# Designing a minibinder for a bacterial DUF427 protein

A tyrosine on an exposed strand is the landmark of this site on a bacterial DUF427 domain-containing protein, offering both an aromatic ring and a backbone available for pairing. The binder is a 94-residue miniprotein. All structures and binding effects described here are computed, and none has been measured.

Target sequence: MDNPAPGFSQFPNHRITATRTPSHVRVLAGGREIADSRAAFLVHETRHDPVWYLPPEDVERHVLAPSETRTYCPFKGYASYWTIELPDTRLEDAVWAYLEPYDECRPLTGYFAFYPDRVTIEVDGEPQRPT

Starting binder: QRRRKLRLHAVVDGEEWRATLTFDADDLDSESDEPGTLIELARGRRTHRLAFRAVEYARLAIRALGRRGGETARRAAEQLAEQIERELEELRRQ

This is the structural model for those sequences.
Amino acid sequence: MDNPAPGFSQFPNHRITATRTPSHVRVLAGGREIADSRAAFLVHETRHDPVWYLPPEDVERHVLAPSETRTYCPFKGYASYWTIELPDTRLEDAVWAYLEPYDECRPLTGYFAFYPDRVTIEVDGEPQRPT
Amino acid sequence: QRRRKLRLHAVVDGEEWRATLTFDADDLDSESDEPGTLIELARGRRTHRLAFRAVEYARLAIRALGRRGGETARRAAEQLAEQIERELEELRRQ
């Protein structure tokens, strides 16, 4: 066992599932498409709304500026953050990823997730509402 | 509106360690969509911080900070984690 998450022993009913889906997921910021994927994971987690995680090759990384913001999840590990920078739009810390997740979430390594109140996420052509 | 702070300390090997847990009181019994709960672990002028989504993860978060330090930091984090848990249990009873 290389890097097990410590949270599951304290919270044994906490569940995380990551399902790869052929759904067409697009992410728009300031009206511009910044990601387009058919290889996303949809992640369901206890007490959370589902979250789309997109492979880094499907994201326009040129508009992502690294942030010093870090957060901790006892189930997934340390999240790193990026700010979306466009000519007319700056969305601070709108994107996160787990670059070295705990073993239980290893499939999400390097996949980008987006705050739905800062970007528009479309799934199979349907805009998703922020919660 | 105003965020709450718990301030605690421990002495390990003759050195004082401090922890500060900053959180929204509304998050005592729930998980936030934003990672707005903050734990700080300090010795002298050096401070390490982690943010996370639920106050109930605080003892796991401070232990994570301790594991990134040396053996003394790990032991300080364990004592402070126990103090944090006791204080949070008391707050929930109020």
């Amino acid at each position: 066992m290389d890097n097990p998450a410590p949270g599951f022993s304290q919270f044994p009913n906490h569940r995380i599932t990551a399902t790869r889906t052929p759904s067409h997921v697009r992410v728009l910021a300031g009206g511009r498409e910044i990601a387009d994927s058919r290889a996303a994971f949809l992640v369901h987690e206890t007490r959370h709304d589902p979250v789309w995680y997109l492979p880094p090759e499907d994201v326009e990384r040129h508009v992502l500026a690294p942030s010093e913001t870090r957060t901790y999840c006892p189930f997934k590990g340390y999240a790193s953050y990026w700010t979306i920078e466009l000519p007319d739009t700056r969305l601070e810390d709108a994107v996160w990823a787990y670059l070295e997740p705990y073993d239980e979430c290893r499939p999400l390594t390097g996949y980008f997730a987006f705050y739905p109140d800062r970007v528009t996420i479309e799934v199979d052509g349907e805009p998703q509402r922020p919660t | 509106q105003r965020r709450r702070k718990l301030r605690l300390h421990a002495v390990v090997d003759g050195e004082e360690w401090r922890a500060t847990l900053t959180f929204d009181a509304d998050d005592l019994d729930s998980e936030s969509d934003e990672p707005g709960t903050l734990i700080e672990l300090a010795r002298g002028r050096r401070t390490h911080r982690l943010a996370f989504r639920a106050v109930e993860y605080a003892r796991l978060a401070i232990r994570a900070l301790g594991r990134r330090g040396g053996e003394t930091a790990r032991r300080a984090a364990e004592q402070l984690a126990e103090q944090i848990e006791r204080e949070l249990e008391e707050l929930r009873r109020q």

That tyrosine is the target's Y72. The binder's fourth strand pairs with it, while the binder's first helix runs from target F11 and P74 toward Y78. Binder loops face the target's R47 and H48. Each step mutates the parent, meaning the best design so far, and all mutations are in the binder.

## The first helix and its flanking loops

Step 1 is E34K+L60Y+R68A. In the parent, loop residue E34 forms a salt bridge with target R118, while on the helix L60 rests against target P6, Q10, F11 and P74, and R68 against Y78. The combination is predicted to diminish binding sharply. K34 pairs with target D117 but now sits near the like charge of R118, Y60 gains G7 but loses F11, and A68 makes no lasting contact. Lost packing on the two aromatic rings is a plausible cause, though the mutations cannot be separated.

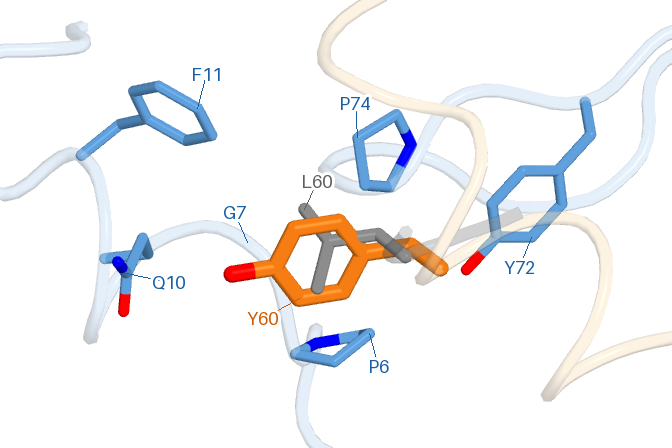
L60Y beside target P6, G7, Q10, F11, Y72 and P74, with the old side chain gray, the new one orange and target residues blue. Only one of the repeated predictions is pictured each time, with dashes for its possible hydrogen bonds; some don't hold up in repeat predictions, and the text doesn't count them.

Step 2, A64S, alters a helix alanine that touches target Y72. It is predicted to be harmless, with no real gain, and the parent stays. Serine keeps the contact and adds a hydrogen bond to target Y78, but binder E31 lets go of H48, so gains and losses may cancel.

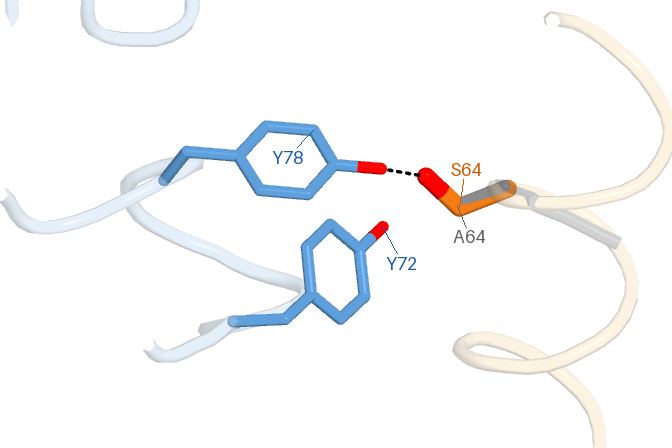
A64S with target Y72 and Y78.

Step 3 combines E31D+R53L+L60F+A64G. Loop residues E31 and R53 both hydrogen-bond to target H48, and E31 also pairs with R47; L60 and A64 lie against the P74 and Y72 patches, respectively. This variant is predicted to bind far more weakly, and no reliable binding arrangement emerges. Shorter or nonpolar loop side chains may forfeit hydrogen bonds, and glycine may loosen the helix.

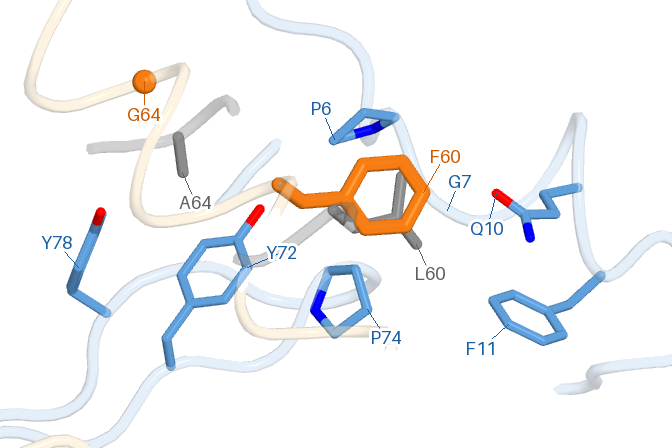
L60F and A64G with target P6, G7, Q10, F11, Y72, P74 and Y78.

## Where strand and helix meet the target's aromatics

In step 4, F52W+Y57D+A61R+R68Y, strand residue F52 starts out only grazing target Y72. On the helix, Y57 nestles against target F11, P74 and F75, A61 against Y72, and R68 against Y78. The set is predicted to be very harmful, and the binder's placement becomes uncertain. Aspartate would put a charge in a hydrophobic patch, and arginine may not fit where alanine did.

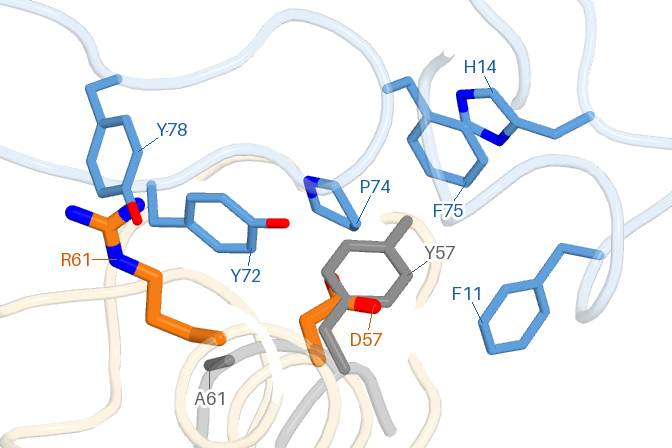
Y57D and A61R, superimposed on the parent's pose, with target F11, H14, Y72, P74, F75 and Y78.

Step 5 makes F52R alone, at that same glancing contact with target Y72. Predicted binding diminishes greatly, leaving no dependable model of the complex. So light a contact hardly explains the loss. The position may instead need a hydrophobic side chain to support the binder's own strand and helix.

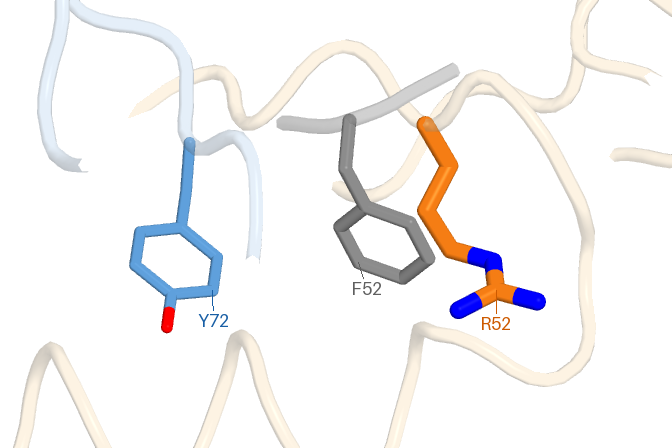
F52R with target Y72.

Step 6 is A51K+F52P+A61F. Strand residue A51 makes a backbone hydrogen bond with target Y72, whose ring is brushed by F52 and contacted by A61. The variant is predicted to bind much more weakly and has no well-defined position on the target. Proline lacks an amide hydrogen and tends to distort strands, while phenylalanine at 61 could crowd the tyrosine.

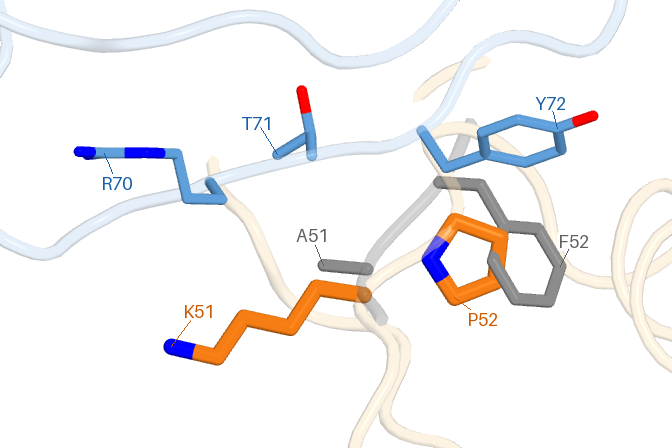
A51K and F52P with target R70, T71 and Y72.

Step 7 introduces L50A+A51L+L60K+R68F. Strand residue L50 lies across target Y72 and Y78, A51 pairs with the Y72 backbone, L60 covers F11 and P74, and R68 leans on Y78. These mutations are predicted to diminish binding severely, and the docking is unresolved. Trimming one leucine and replacing the other with a charge probably weakens both hydrophobic patches.

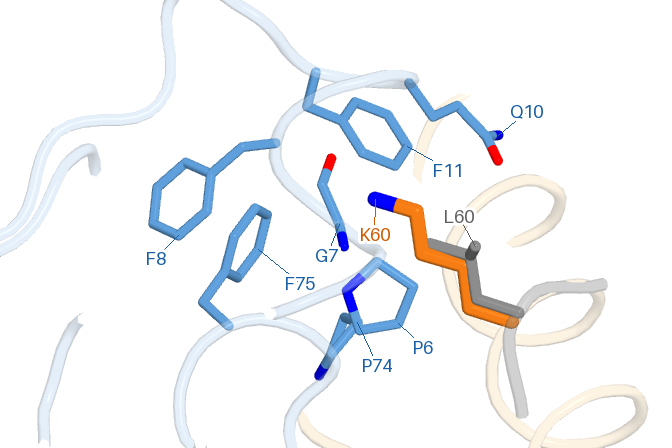
L60K, superimposed on the parent's pose, with target P6, G7, F8, Q10, F11, P74 and F75.

## Around the target's R47 loop and edge strand

Step 8, E31W+E56Y+Y57F, replaces both glutamates that form salt bridges with target R47. E56 also touches target F11, E31 bonds to H48, and Y57 contacts F11, P74 and F75. The result is predicted to be strongly harmful. W31 merely rests on R47, Y56 keeps F11, and F57 retains the tyrosine's packing partners. Since much of the packing survives, the missing salt bridges are the likeliest cause.

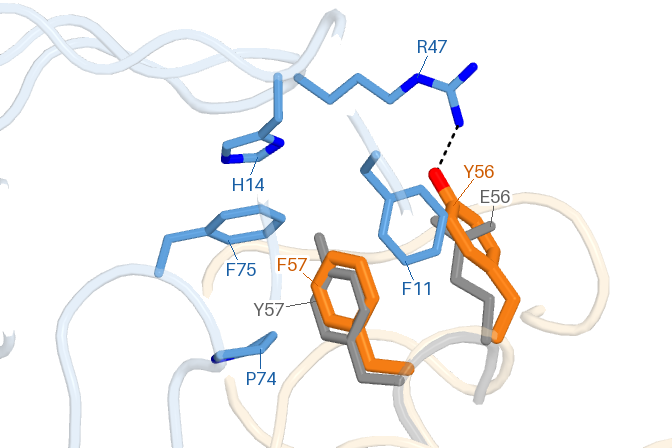
Y57F and E56Y with target F11, H14, R47, P74 and F75.

Step 9 brings together H9S+D27E+A51K+A64S. H9, on the first strand, and D27, in a loop, have no persistent target contacts; A51 pairs with the backbone of target Y72, and A64 touches its ring. The variant is predicted to bind more tightly and becomes the parent, carrying all four mutations forward.

S9 and E27 remain out of contact, K51 preserves the backbone bond, and S64 again bonds to target Y78. Binder F52 now packs against Y72, although E31 releases H48. A64S alone made no appreciable difference, so the gain presumably involves the other mutations, but none can be singled out. Lysine at 51 is evidently tolerated here, which points to F52P or A61F as the trouble in step 6.

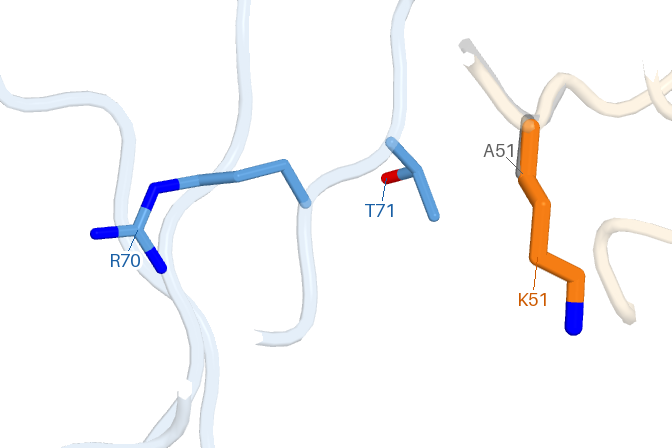
A51K with target R70 and T71.

Step 10 is E31K+D33L+Y57L+L60V. In this parent, E31 lies against target R47, loop residue D33 sits near the similarly charged D49, and Y57 and L60 share the F11 and P74 patch. A large drop in binding is predicted, with no credible bound geometry. Any relief of repulsion at D49 may be outweighed by placing lysine beside R47 and shrinking both helix side chains.

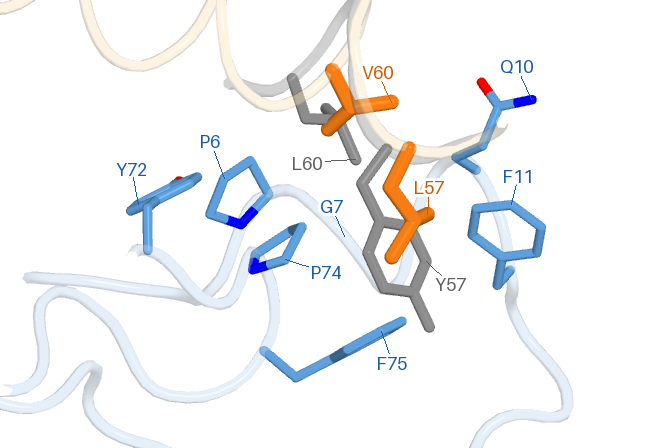
L60V and Y57L with target P6, G7, Q10, F11, Y72, P74 and F75.

Step 11, R53I, replaces a loop arginine that hydrogen-bonds to the backbone of target R47 and both bonds to and rests on H48. This single mutation is predicted to be highly harmful. Isoleucine only skims target H48 and Y72, and a restored bond from binder E31 to H48 does not compensate. This polar surface appears to call for a long side chain that can donate hydrogen bonds.

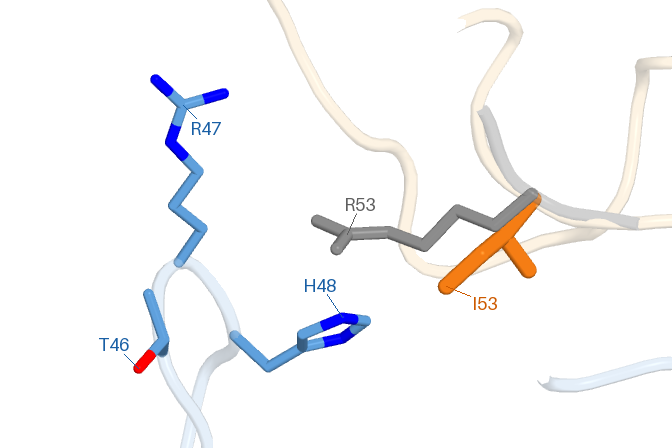
R53I with target T46, R47 and H48.

Step 12 makes F52L, where the phenylalanine now sits against target Y72. The mutation is predicted to boost binding and is kept in the new parent. Leucine maintains that contact, and binder E31 regains its hold on H48, while R53 loses its H48 bond and L60 loses P6. Taken with F52R, this suggests that the position prefers a hydrophobic side chain, and that leucine fits better than the larger ring.

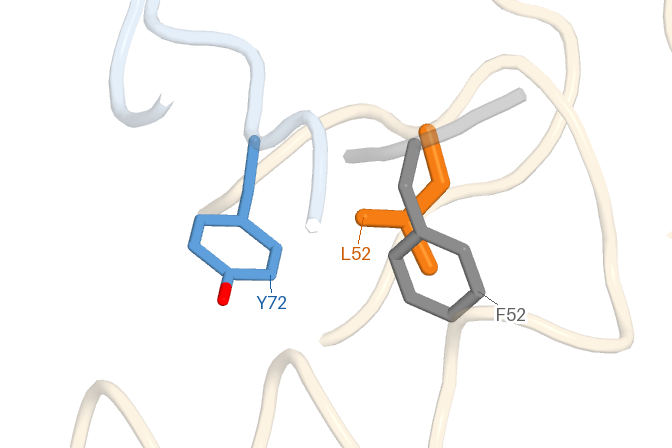
F52L with target Y72.

Step 13 is E31S+E56D+Y57M. E31 engages target R47 and H48, E56 engages R47 and F11, and Y57 lies on F11, P74 and F75. The variant is predicted to bind far more weakly and finds no convincing placement. Serine removes one charge, aspartate may hold the other too far from R47, and methionine gives up the aromatic ring.

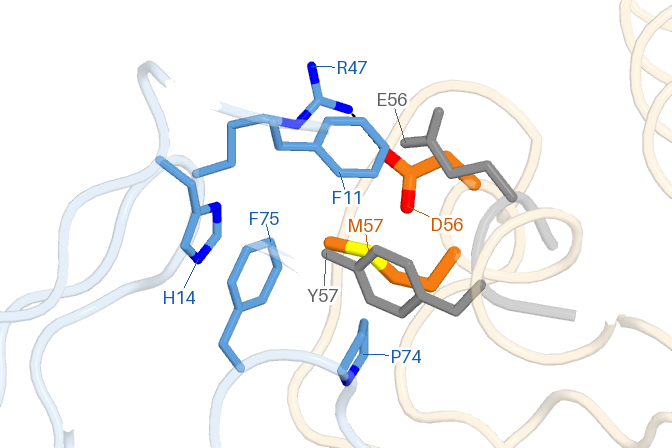
Y57M and E56D with target F11, H14, R47, P74 and F75.

## The binder's scaffold and contact face

Step 14, W17F+A54S+E89A, alters the second strand, the loop before the first helix, and the second helix. None of the original residues is in sustained contact with the target. The trio is predicted to be helpful, and all three mutations pass into the next parent. The replacements also stay clear of the target. Binder R53 gains a hydrogen bond to target Y115, while L50 loses Y72 and K51 loses T71. The contacts do not readily explain the gain, which may arise within the binder's fold.

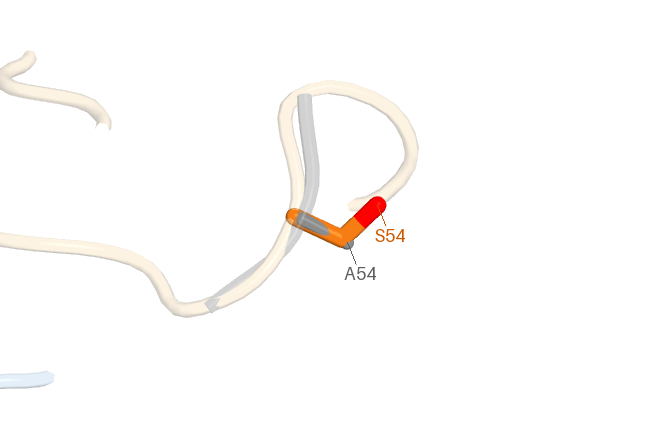
A54S, with no target residue near enough to be drawn.

Step 15 applies E31L+E56L+L60M+R68K. Both glutamates pair with target R47, L60 contacts Q10, F11 and P74, and R68 touches Y78. The set is predicted to diminish binding and is not retained. L31 and L56 still rest on R47 and F11, respectively, M60 extends to P6 and G7, and K68 keeps Y78. Both salt bridges vanish, however, as does a hydrogen bond from binder Y57 to R47. As in step 8, nonpolar contact seems a poor substitute for charge pairing.

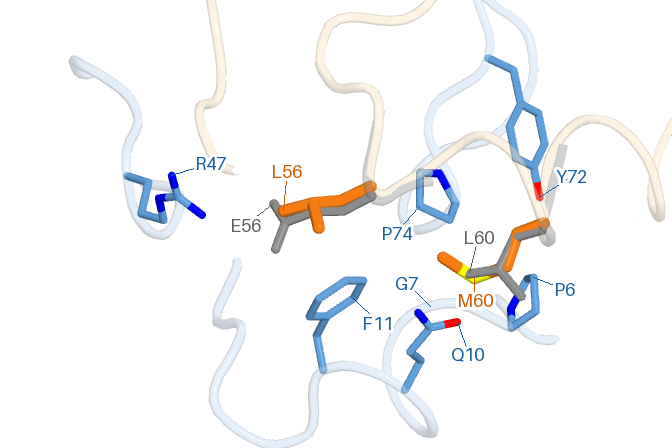
L60M and E56L with target P6, G7, Q10, F11, R47, Y72 and P74.

Step 16, I39L, changes a third-strand residue with no regular target contact. It is predicted to be harmful, and the parent stands. Leucine does not engage the target either. Binder S64 gains a bond to target Y102 and L65 reaches Y78, but E56 and Y57 lose their polar links to R47. A shift in the binder's internal packing may draw the helix away from that arginine.

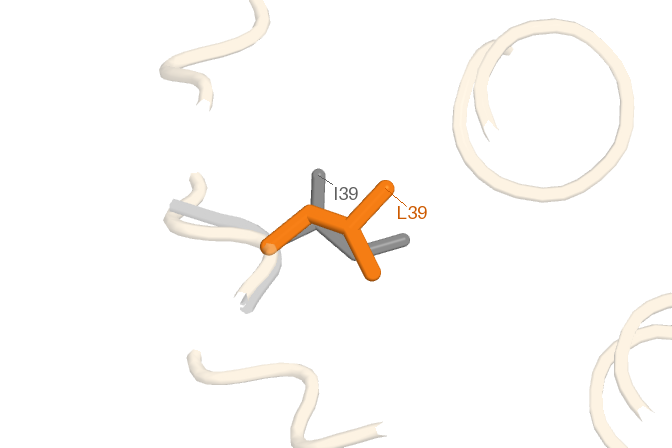
I39L, with no target residue near enough to be drawn.

## The interface as a whole

The best design comes from step 14 and carries H9S+W17F+D27E+A51K+F52L+A54S+A64S+E89A. It is predicted to bind much more tightly than the starting binder, and its interface is modelled with confidence.

Final binder: QRRRKLRLSAVVDGEEFRATLTFDADELDSESDEPGTLIELARGRRTHRLKLRSVEYARLAIRSLGRRGGETARRAAEQLAEQIERELAELRRQ

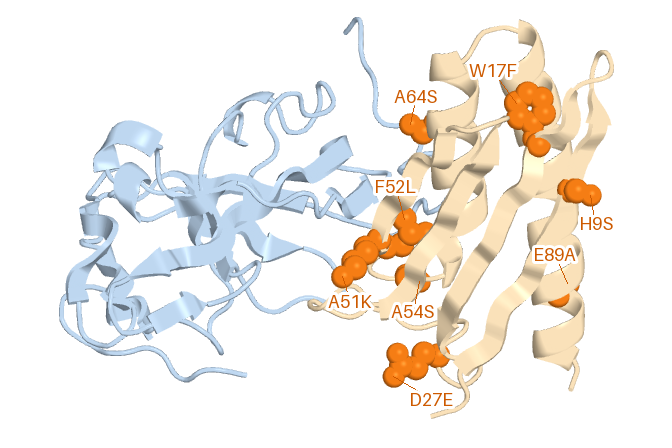
The final complex, with the target pale blue, the binder pale orange and side chains that differ from the start shown as orange spheres.

The predictions favor a binder that pairs its backbone at position 51 with target R70 and Y72, and surrounds the Y72 ring with leucine at 52 and small residues at 61 and 64. Binder L50, S64 and R68 meet target Y78, while aromatic Y57 and aliphatic L60 cover the F11, P74 and F75 patch. On the polar side, they favor glutamates at 31 and 56 to pair with target R47, and arginine at 53, which finally bonds to Y115. Support for L52 and R53 comes from single mutations; most other preferences are inferred from contacts and combined changes.

The predictions disfavor arginine at 52, isoleucine at 53 and leucine at 39. Less directly, they argue against proline in the pairing strand, bulk at 61, charge at 57 or 60, and trading the salt bridges to target R47 for hydrophobic contact.